# Side-chain variants of a minibinder against bacterial HicA

The surface of HicA covered by this 93-residue minibinder consists of β-strands and adjoining helices and loops. It presents positively charged side chains, hydrophobic patches and exposed backbone available for hydrogen bonding.

Target sequence: MNKSHRSTLLAIFSLPVPATLEWRKIESLFVALGAQTIEGNGSRVRFELNGIIGTFHRPHPAKEAKPYQVKDARAFLENAGVKP

Starting binder sequence: SKEAEEERADPIYDRVVADIFRRYDFSAKEKRELKDAMFQVMDGAANLAVLNPNLTLADALDGHDVEDAPGLPPELKPYMREFRREMLDWLAR

Predicted complex (target, then binder):
Amino acid sequence: MNKSHRSTLLAIFSLPVPATLEWRKIESLFVALGAQTIEGNGSRVRFELNGIIGTFHRPHPAKEAKPYQVKDARAFLENAGVKP
Amino acid sequence: SKEAEEERADPIYDRVVADIFRRYDFSAKEKRELKDAMFQVMDGAANLAVLNPNLTLADALDGHDVEDAPGLPPELKPYMREFRREMLDWLAR
């Protein structure tokens, strides 16, 4: 996991929830941690990591993850056993 | 499986959204606002169901406050209640 991925991980766990974190960085972090990406129709995407499935919709047209998506990403990582 | 529940729900979601958008004359802005809120609801319900083995996706959706979506204009809130009801009706079939 590179420095950019570590920065993304710390941002996901930040309080207050960041509004400027790009979704592509969150997704890149998930893949770097070993998550399997499961593509759905349109913007639907799921990830499986350590037996945990997280369900998301990629934001469009904005590139930034919405606050609820960052909270969902945090919970997914916590349940998959990942800590900052 | 939780993945199978979500895969079954995907076409139901598409149908319910299409039905609601066909039933009413929403502006493009209103459709975007509703879809953002609907995504938040469905993602939240799916993720909650994954965390709780005793909850189905329908159970998680039934308990969700579908009107508590940041940026959702108050006049659109009734359509979120309709969305949840129709999703639950289809999921029960």

The binder's first helix faces target Arg44 and Arg46. Its second helix follows the target strand from Ile53 to His57 and also reaches target Lys66, Tyr68 and Asn79. All complexes here are computed models, and the binding outcomes are predicted from them rather than measured.

## 1. Positions 14 and 43

Mutating binder aspartate 14 to glutamate and aspartate 43 to valine appears to impair predicted binding relative to the start. Asp14 only grazes target Arg44, whereas Asp43 rests against target Phe56 and hydrogen-bonds to the backbone and side chain of His57. The variant cannot be placed reliably on HicA. Valine's inability to form these bonds is a plausible cause, although the mutations are not tested separately.

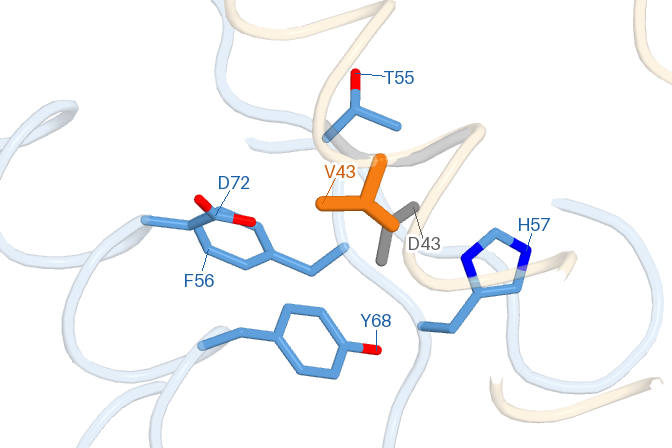
Aspartate 43 (gray) to valine (orange), overlaid on the earlier pose, with target Thr55, Phe56, His57, Tyr68 and Asp72 in blue. In every panel, a dashed line is a polar contact in that particular model; some don't hold up in repeat predictions, and the text doesn't count them.

## 2. Position 51

According to the structural model, mutating leucine 51 to asparagine leaves binding essentially unaffected. This second-helix residue trades packing against target Asn79 for a hydrogen bond to the Ile53 backbone. Binder Asn47 also gains contact with target Gly54, while binder Asp10 loses its salt bridge to target Arg46. These changes may cancel, and leucine stays.

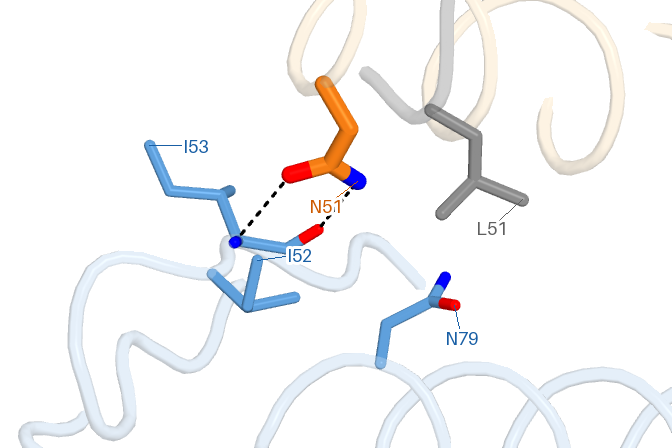
Leucine 51 to asparagine, with target Ile52, Ile53 and Asn79.

## 3. Position 7

Predicted binding after mutating glutamate 7 to tryptophan is worse than that of the best design so far. Glu7, in the first helix, only brushes target Arg46, yet the variant has no dependable binding geometry. So slight a contact does not explain the result by itself.

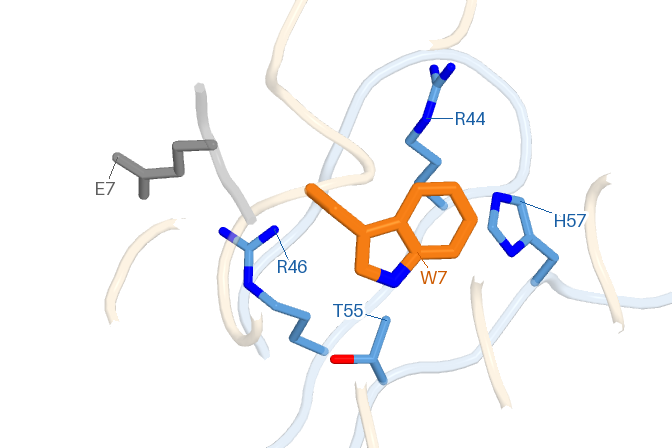
Glutamate 7 to tryptophan, overlaid on the earlier pose, with target Arg44, Arg46, Thr55 and His57.

## 4. Position 36

Mutating aspartate 36 to tryptophan appears to weaken modeled binding. Asp36, in the second helix, lies against target Lys66, and with tryptophan the binder's placement becomes uncertain. A small acid probably suits the positively charged lysine better than a bulky ring does.

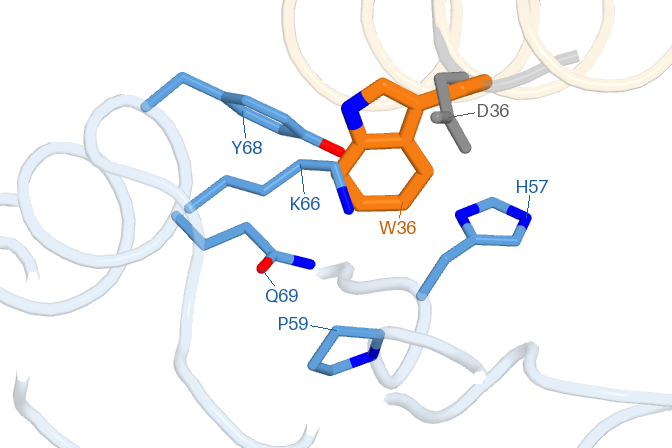
Aspartate 36 to tryptophan, overlaid on the earlier pose, with target residues including Lys66 and Tyr68.

## 5. Position 39

According to the structural model, mutating phenylalanine 39 to tyrosine decreases binding. Phe39 packs from the second helix against target His57, while the variant yields no reliable complex. Tyrosine adds only a hydroxyl, suggesting little tolerance for extending this ring.

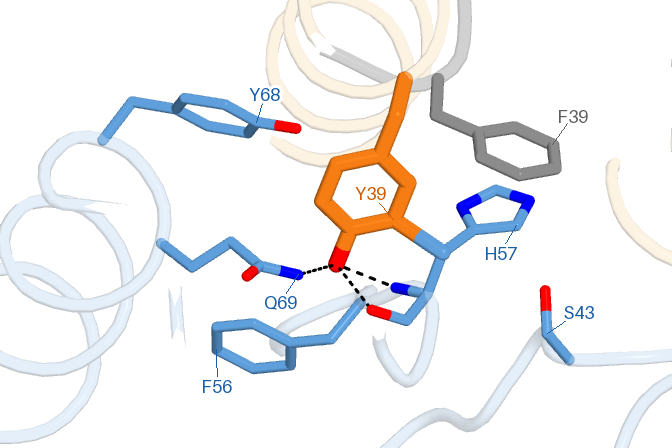
Phenylalanine 39 to tyrosine, with target Ser43, Phe56, His57, Tyr68 and Gln69.

## 6. Positions 43 and 47

Binding after mutating aspartate 43 to asparagine and asparagine 47 to aspartate is predicted to be worse than that of the best design so far. The original residues hydrogen-bond to the target backbone at His57 and Thr55, respectively; the variant's contacts are unresolved. The exchange preserves size but rearranges charge and hydrogen-bond donors, which may spoil the match to the strand at either position.

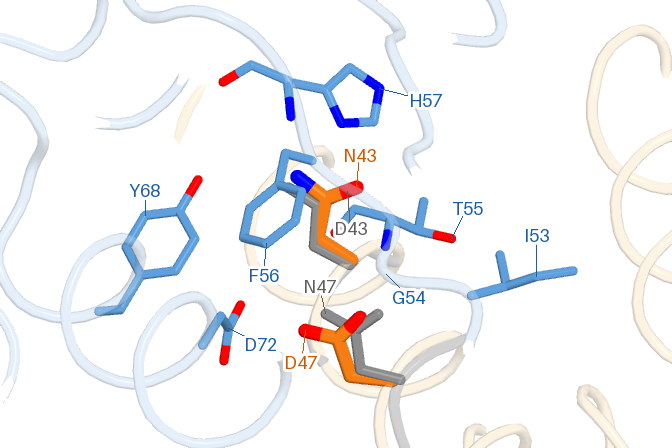
Aspartate 43 to asparagine and asparagine 47 to aspartate, overlaid on the earlier pose, with target Ile53 through His57.

## 7. Position 7

Mutating glutamate 7 to lysine appears to impair predicted binding. A positive charge replaces the acid at the edge of target Arg46, and no convincing binding arrangement emerges. Since tryptophan also fares poorly, Glu7 may supply a longer-range attraction to the target's arginines.

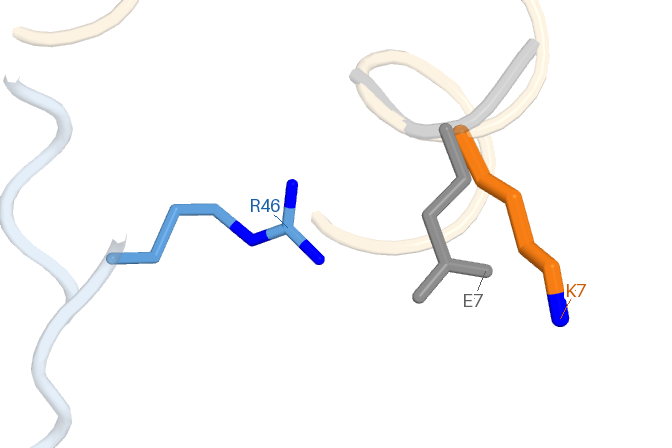
Glutamate 7 to lysine, overlaid on the earlier pose, with target Arg46.

## 8. Position 43

According to the structural model, mutating aspartate 43 to leucine decreases binding. Leucine cannot reproduce the hydrogen bonds to target His57, and the complex is poorly defined. This trial isolates position 43 and suggests that its polar bonds matter, consistent with the valine and asparagine variants.

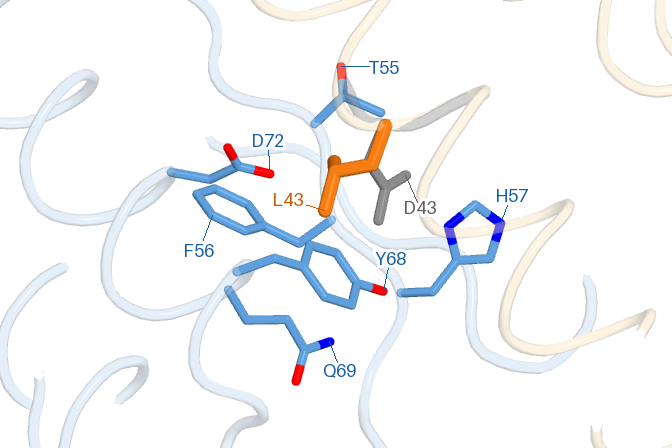
Aspartate 43 to leucine, overlaid on the earlier pose, with target residues including Thr55, Phe56 and His57.

## 9. Position 47

Computed binding after mutating asparagine 47 to phenylalanine is worse than that of the best design so far, still the starting sequence. Asn47 sits against target Thr55 and hydrogen-bonds to its backbone, while the variant cannot be positioned with confidence. The strand probably favors a compact amide over a large ring unable to make that bond.

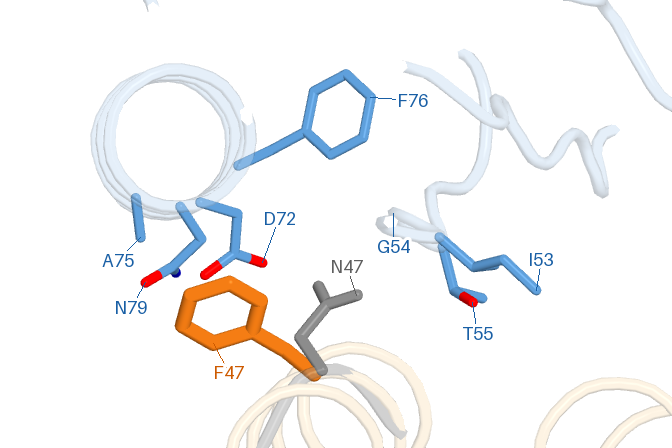
Asparagine 47 to phenylalanine, overlaid on the earlier pose, with target residues including Gly54, Thr55 and Phe76.

## 10. Position 70

Mutating proline 70 to glutamate appears to improve predicted binding greatly. Pro70, in a binder loop, has no consistent contact with HicA. Glu70 reaches target Pro67 and Tyr68 and hydrogen-bonds to the Tyr68 backbone. Carboxylates suit the free backbone NH groups at the start of a helix, which may explain this added foothold. The mutation is carried forward.

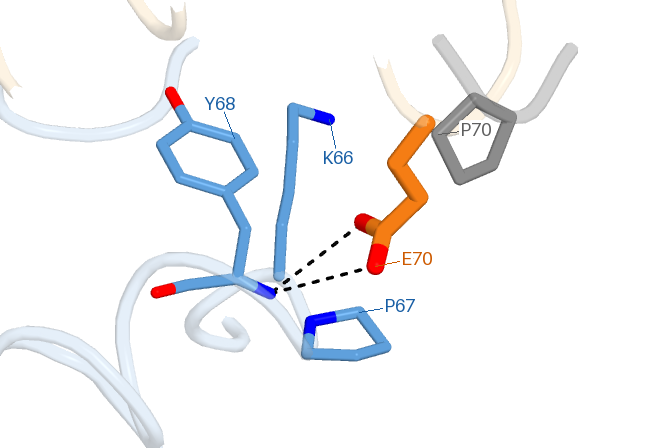
Proline 70 to glutamate, with target Lys66, Pro67 and Tyr68.

## 11. Position 6

According to the structural model, mutating glutamate 6 to leucine greatly increases binding. In the best design so far, Glu6 of the first helix forms salt bridges with target Arg44 and Arg46. Leucine gives these up but still lies against Arg46, and binder Leu51 gains contact with target Ile52. Removing an acid may ease charge crowding beside binder Asp10. Leu6 is retained with Glu70.

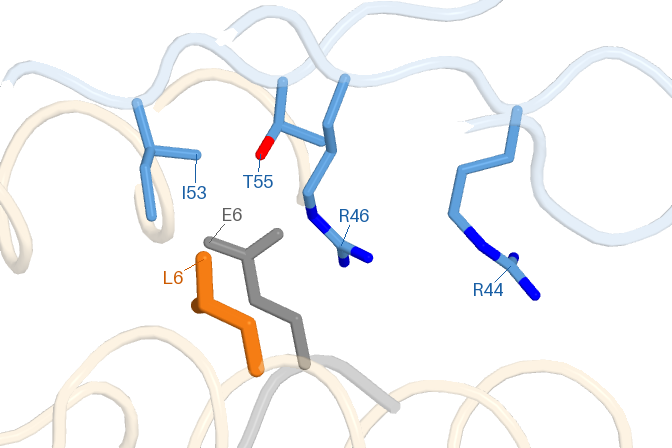
Glutamate 6 to leucine, with target Arg44, Arg46, Ile53 and Thr55.

## 12. Positions 14 and 40

Predicted binding after mutating aspartate 14 to alanine and glutamine 40 to arginine is far worse than that of the best design so far. Binder Asp14 now hydrogen-bonds to target Asn41 and pairs with Arg44, while binder Gln40 contacts target Tyr68. The variant has no well-defined placement. Alanine removes polar bonds and arginine brings positive charge to a basic surface, so either could be responsible.

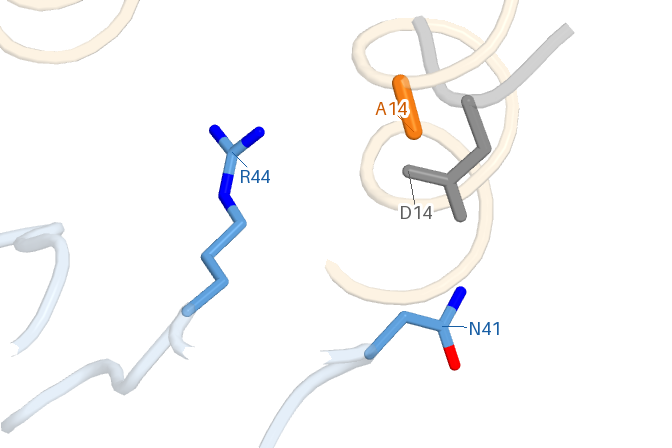
Aspartate 14 to alanine, with target Asn41 and Arg44.

## 13. Positions 3 and 39

Mutating glutamate 3 to leucine and phenylalanine 39 to aspartate appears to improve modeled binding. Glu3, in the first helix, touches target Ile53 but lies near the similarly charged target Glu48. Leu3 removes that likely repulsion and covers target Ile38 as well as Ile53. Asp39 maintains contact with target His57, while binder Leu6 and Leu51 loosen from target Arg46 and Ile52, respectively. Both mutations are carried forward, and neither can be credited alone.

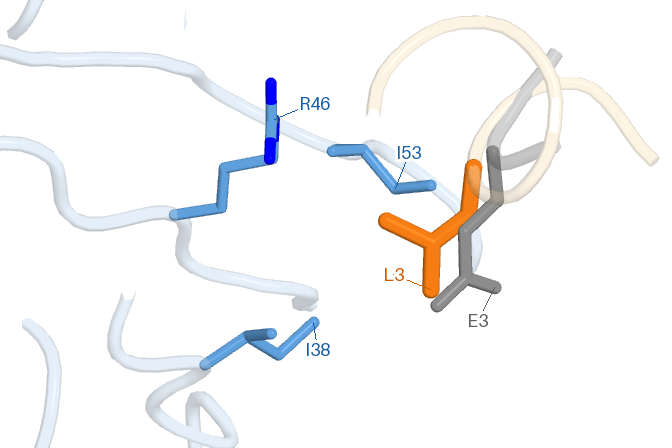
Glutamate 3 to leucine, with target Ile38, Arg46 and Ile53.

## 14. Position 6

According to the structural model, mutating leucine 6 to aspartate sharply decreases binding. Leu6 now only skims target Arg46 and Thr55, whereas Asp6 forms a salt bridge with Arg46. However, binder Asp10 trades its own Arg46 bridge for contact with target Asn41, binder Asp14 loses its bridge to target Arg44, and binder Asp43 approaches the negative target Asp72. As with glutamate, an acid here may compete with better-placed neighbors.

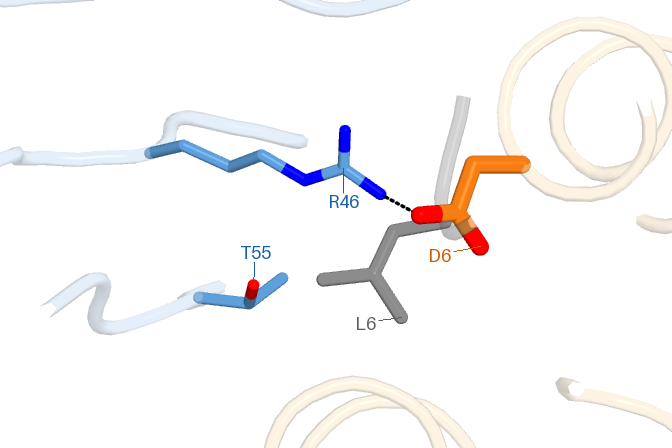
Leucine 6 to aspartate, with target Arg46 and Thr55.

## 15. Position 50

Binding after mutating valine 50 to alanine is predicted to be on par with that of the best design so far. Shortening this second-helix side chain nearly removes its contact with target Ile53. Binder Leu3 also leaves Ile53, but binder Leu51 regains target Ile52, perhaps in compensation. Valine stays.

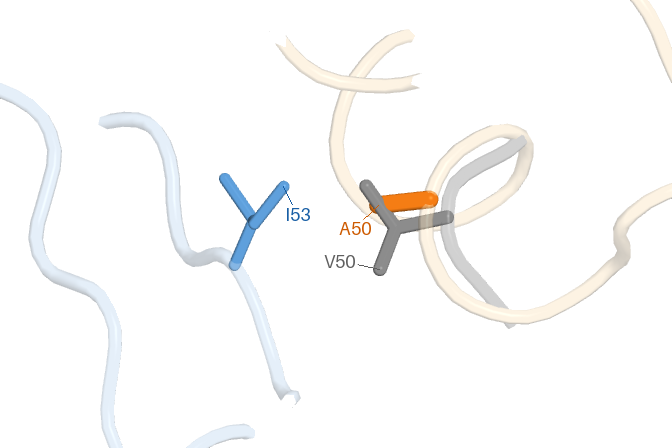
Valine 50 to alanine, with target Ile53.

## 16. Positions 14 and 43

Mutating aspartate 14 to tyrosine and aspartate 43 to leucine appears to impair predicted binding severely. Tyr14 hydrogen-bonds to the backbone of target Asn41 but lacks the Arg44 salt bridge. Leu43 still rests against target Thr55, Phe56 and His57, without the hydrogen bonds. Binder Leu3 and Ala46 also lose packing, although the Leu6 backbone gains a bond to target Arg46. Packing at position 43 seems a poor substitute for polar bonds, though both mutations may contribute.

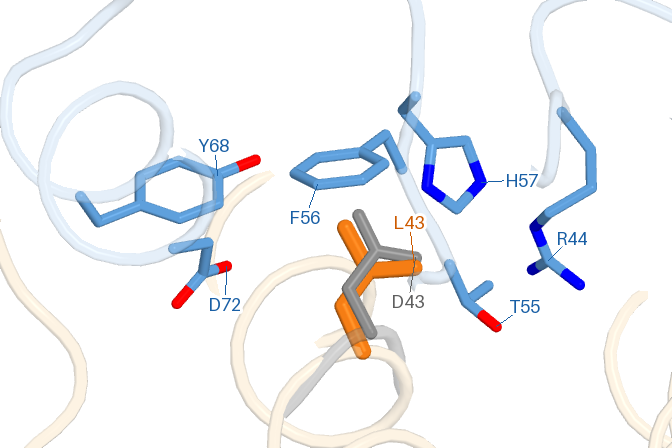
Aspartate 43 to leucine, with target residues including Arg44, Thr55, Phe56 and His57.

## 17. Position 40

According to the structural model, mutating glutamine 40 to tyrosine leaves binding about the same. Both side chains lie against target Tyr68, but with tyrosine, binder Glu70 loses its hold on target Pro67 and Tyr68. Aromatic packing may offset that loss. Glutamine stays.

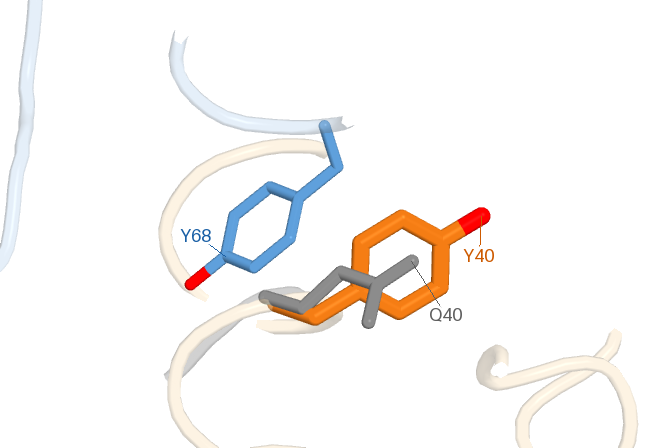
Glutamine 40 to tyrosine, with target Tyr68.

## The resulting design and its interface

The best design overall comes from trial 13 and is predicted to bind far better than the start. It combines glutamate 3 to leucine, glutamate 6 to leucine, phenylalanine 39 to aspartate and proline 70 to glutamate.

Final binder sequence: SKLAELERADPIYDRVVADIFRRYDFSAKEKRELKDAMDQVMDGAANLAVLNPNLTLADALDGHDVEDAEGLPPELKPYMREFRREMLDWLAR

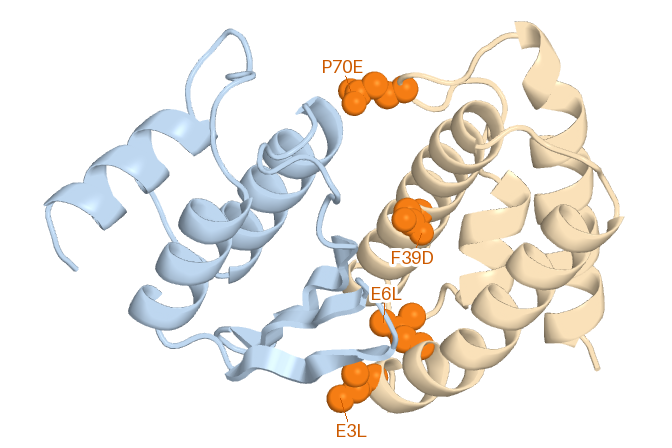
The whole final complex, with HicA in pale blue, the binder in pale orange and side chains that differ from the start as orange spheres.

The predictions favor a binder that hydrogen-bonds to HicA's exposed strand, with Asp43 meeting target His57 and Asn47 meeting target Thr55. Around this center, binder Asp10 pairs with target Arg44 and Arg46, Asp14 with target Arg44, and Asp36 with target Lys66. The large predicted gains come from glutamate at binder position 70, reaching the target Tyr68 backbone, and leucine in place of an acid at binder position 6. Binder Leu3, on the target's isoleucines, and Asp39, beside target His57, are favored as a pair.

Within the binder, Tyr40, Ala50 and Asn51 are each tolerated. The predictions disfavor hydrophobic replacements at 43 and 47, tryptophan at 36, tyrosine at 39, and lysine or tryptophan in place of Glu7. They also disfavor an acid at position 6, even though it forms a salt bridge of its own.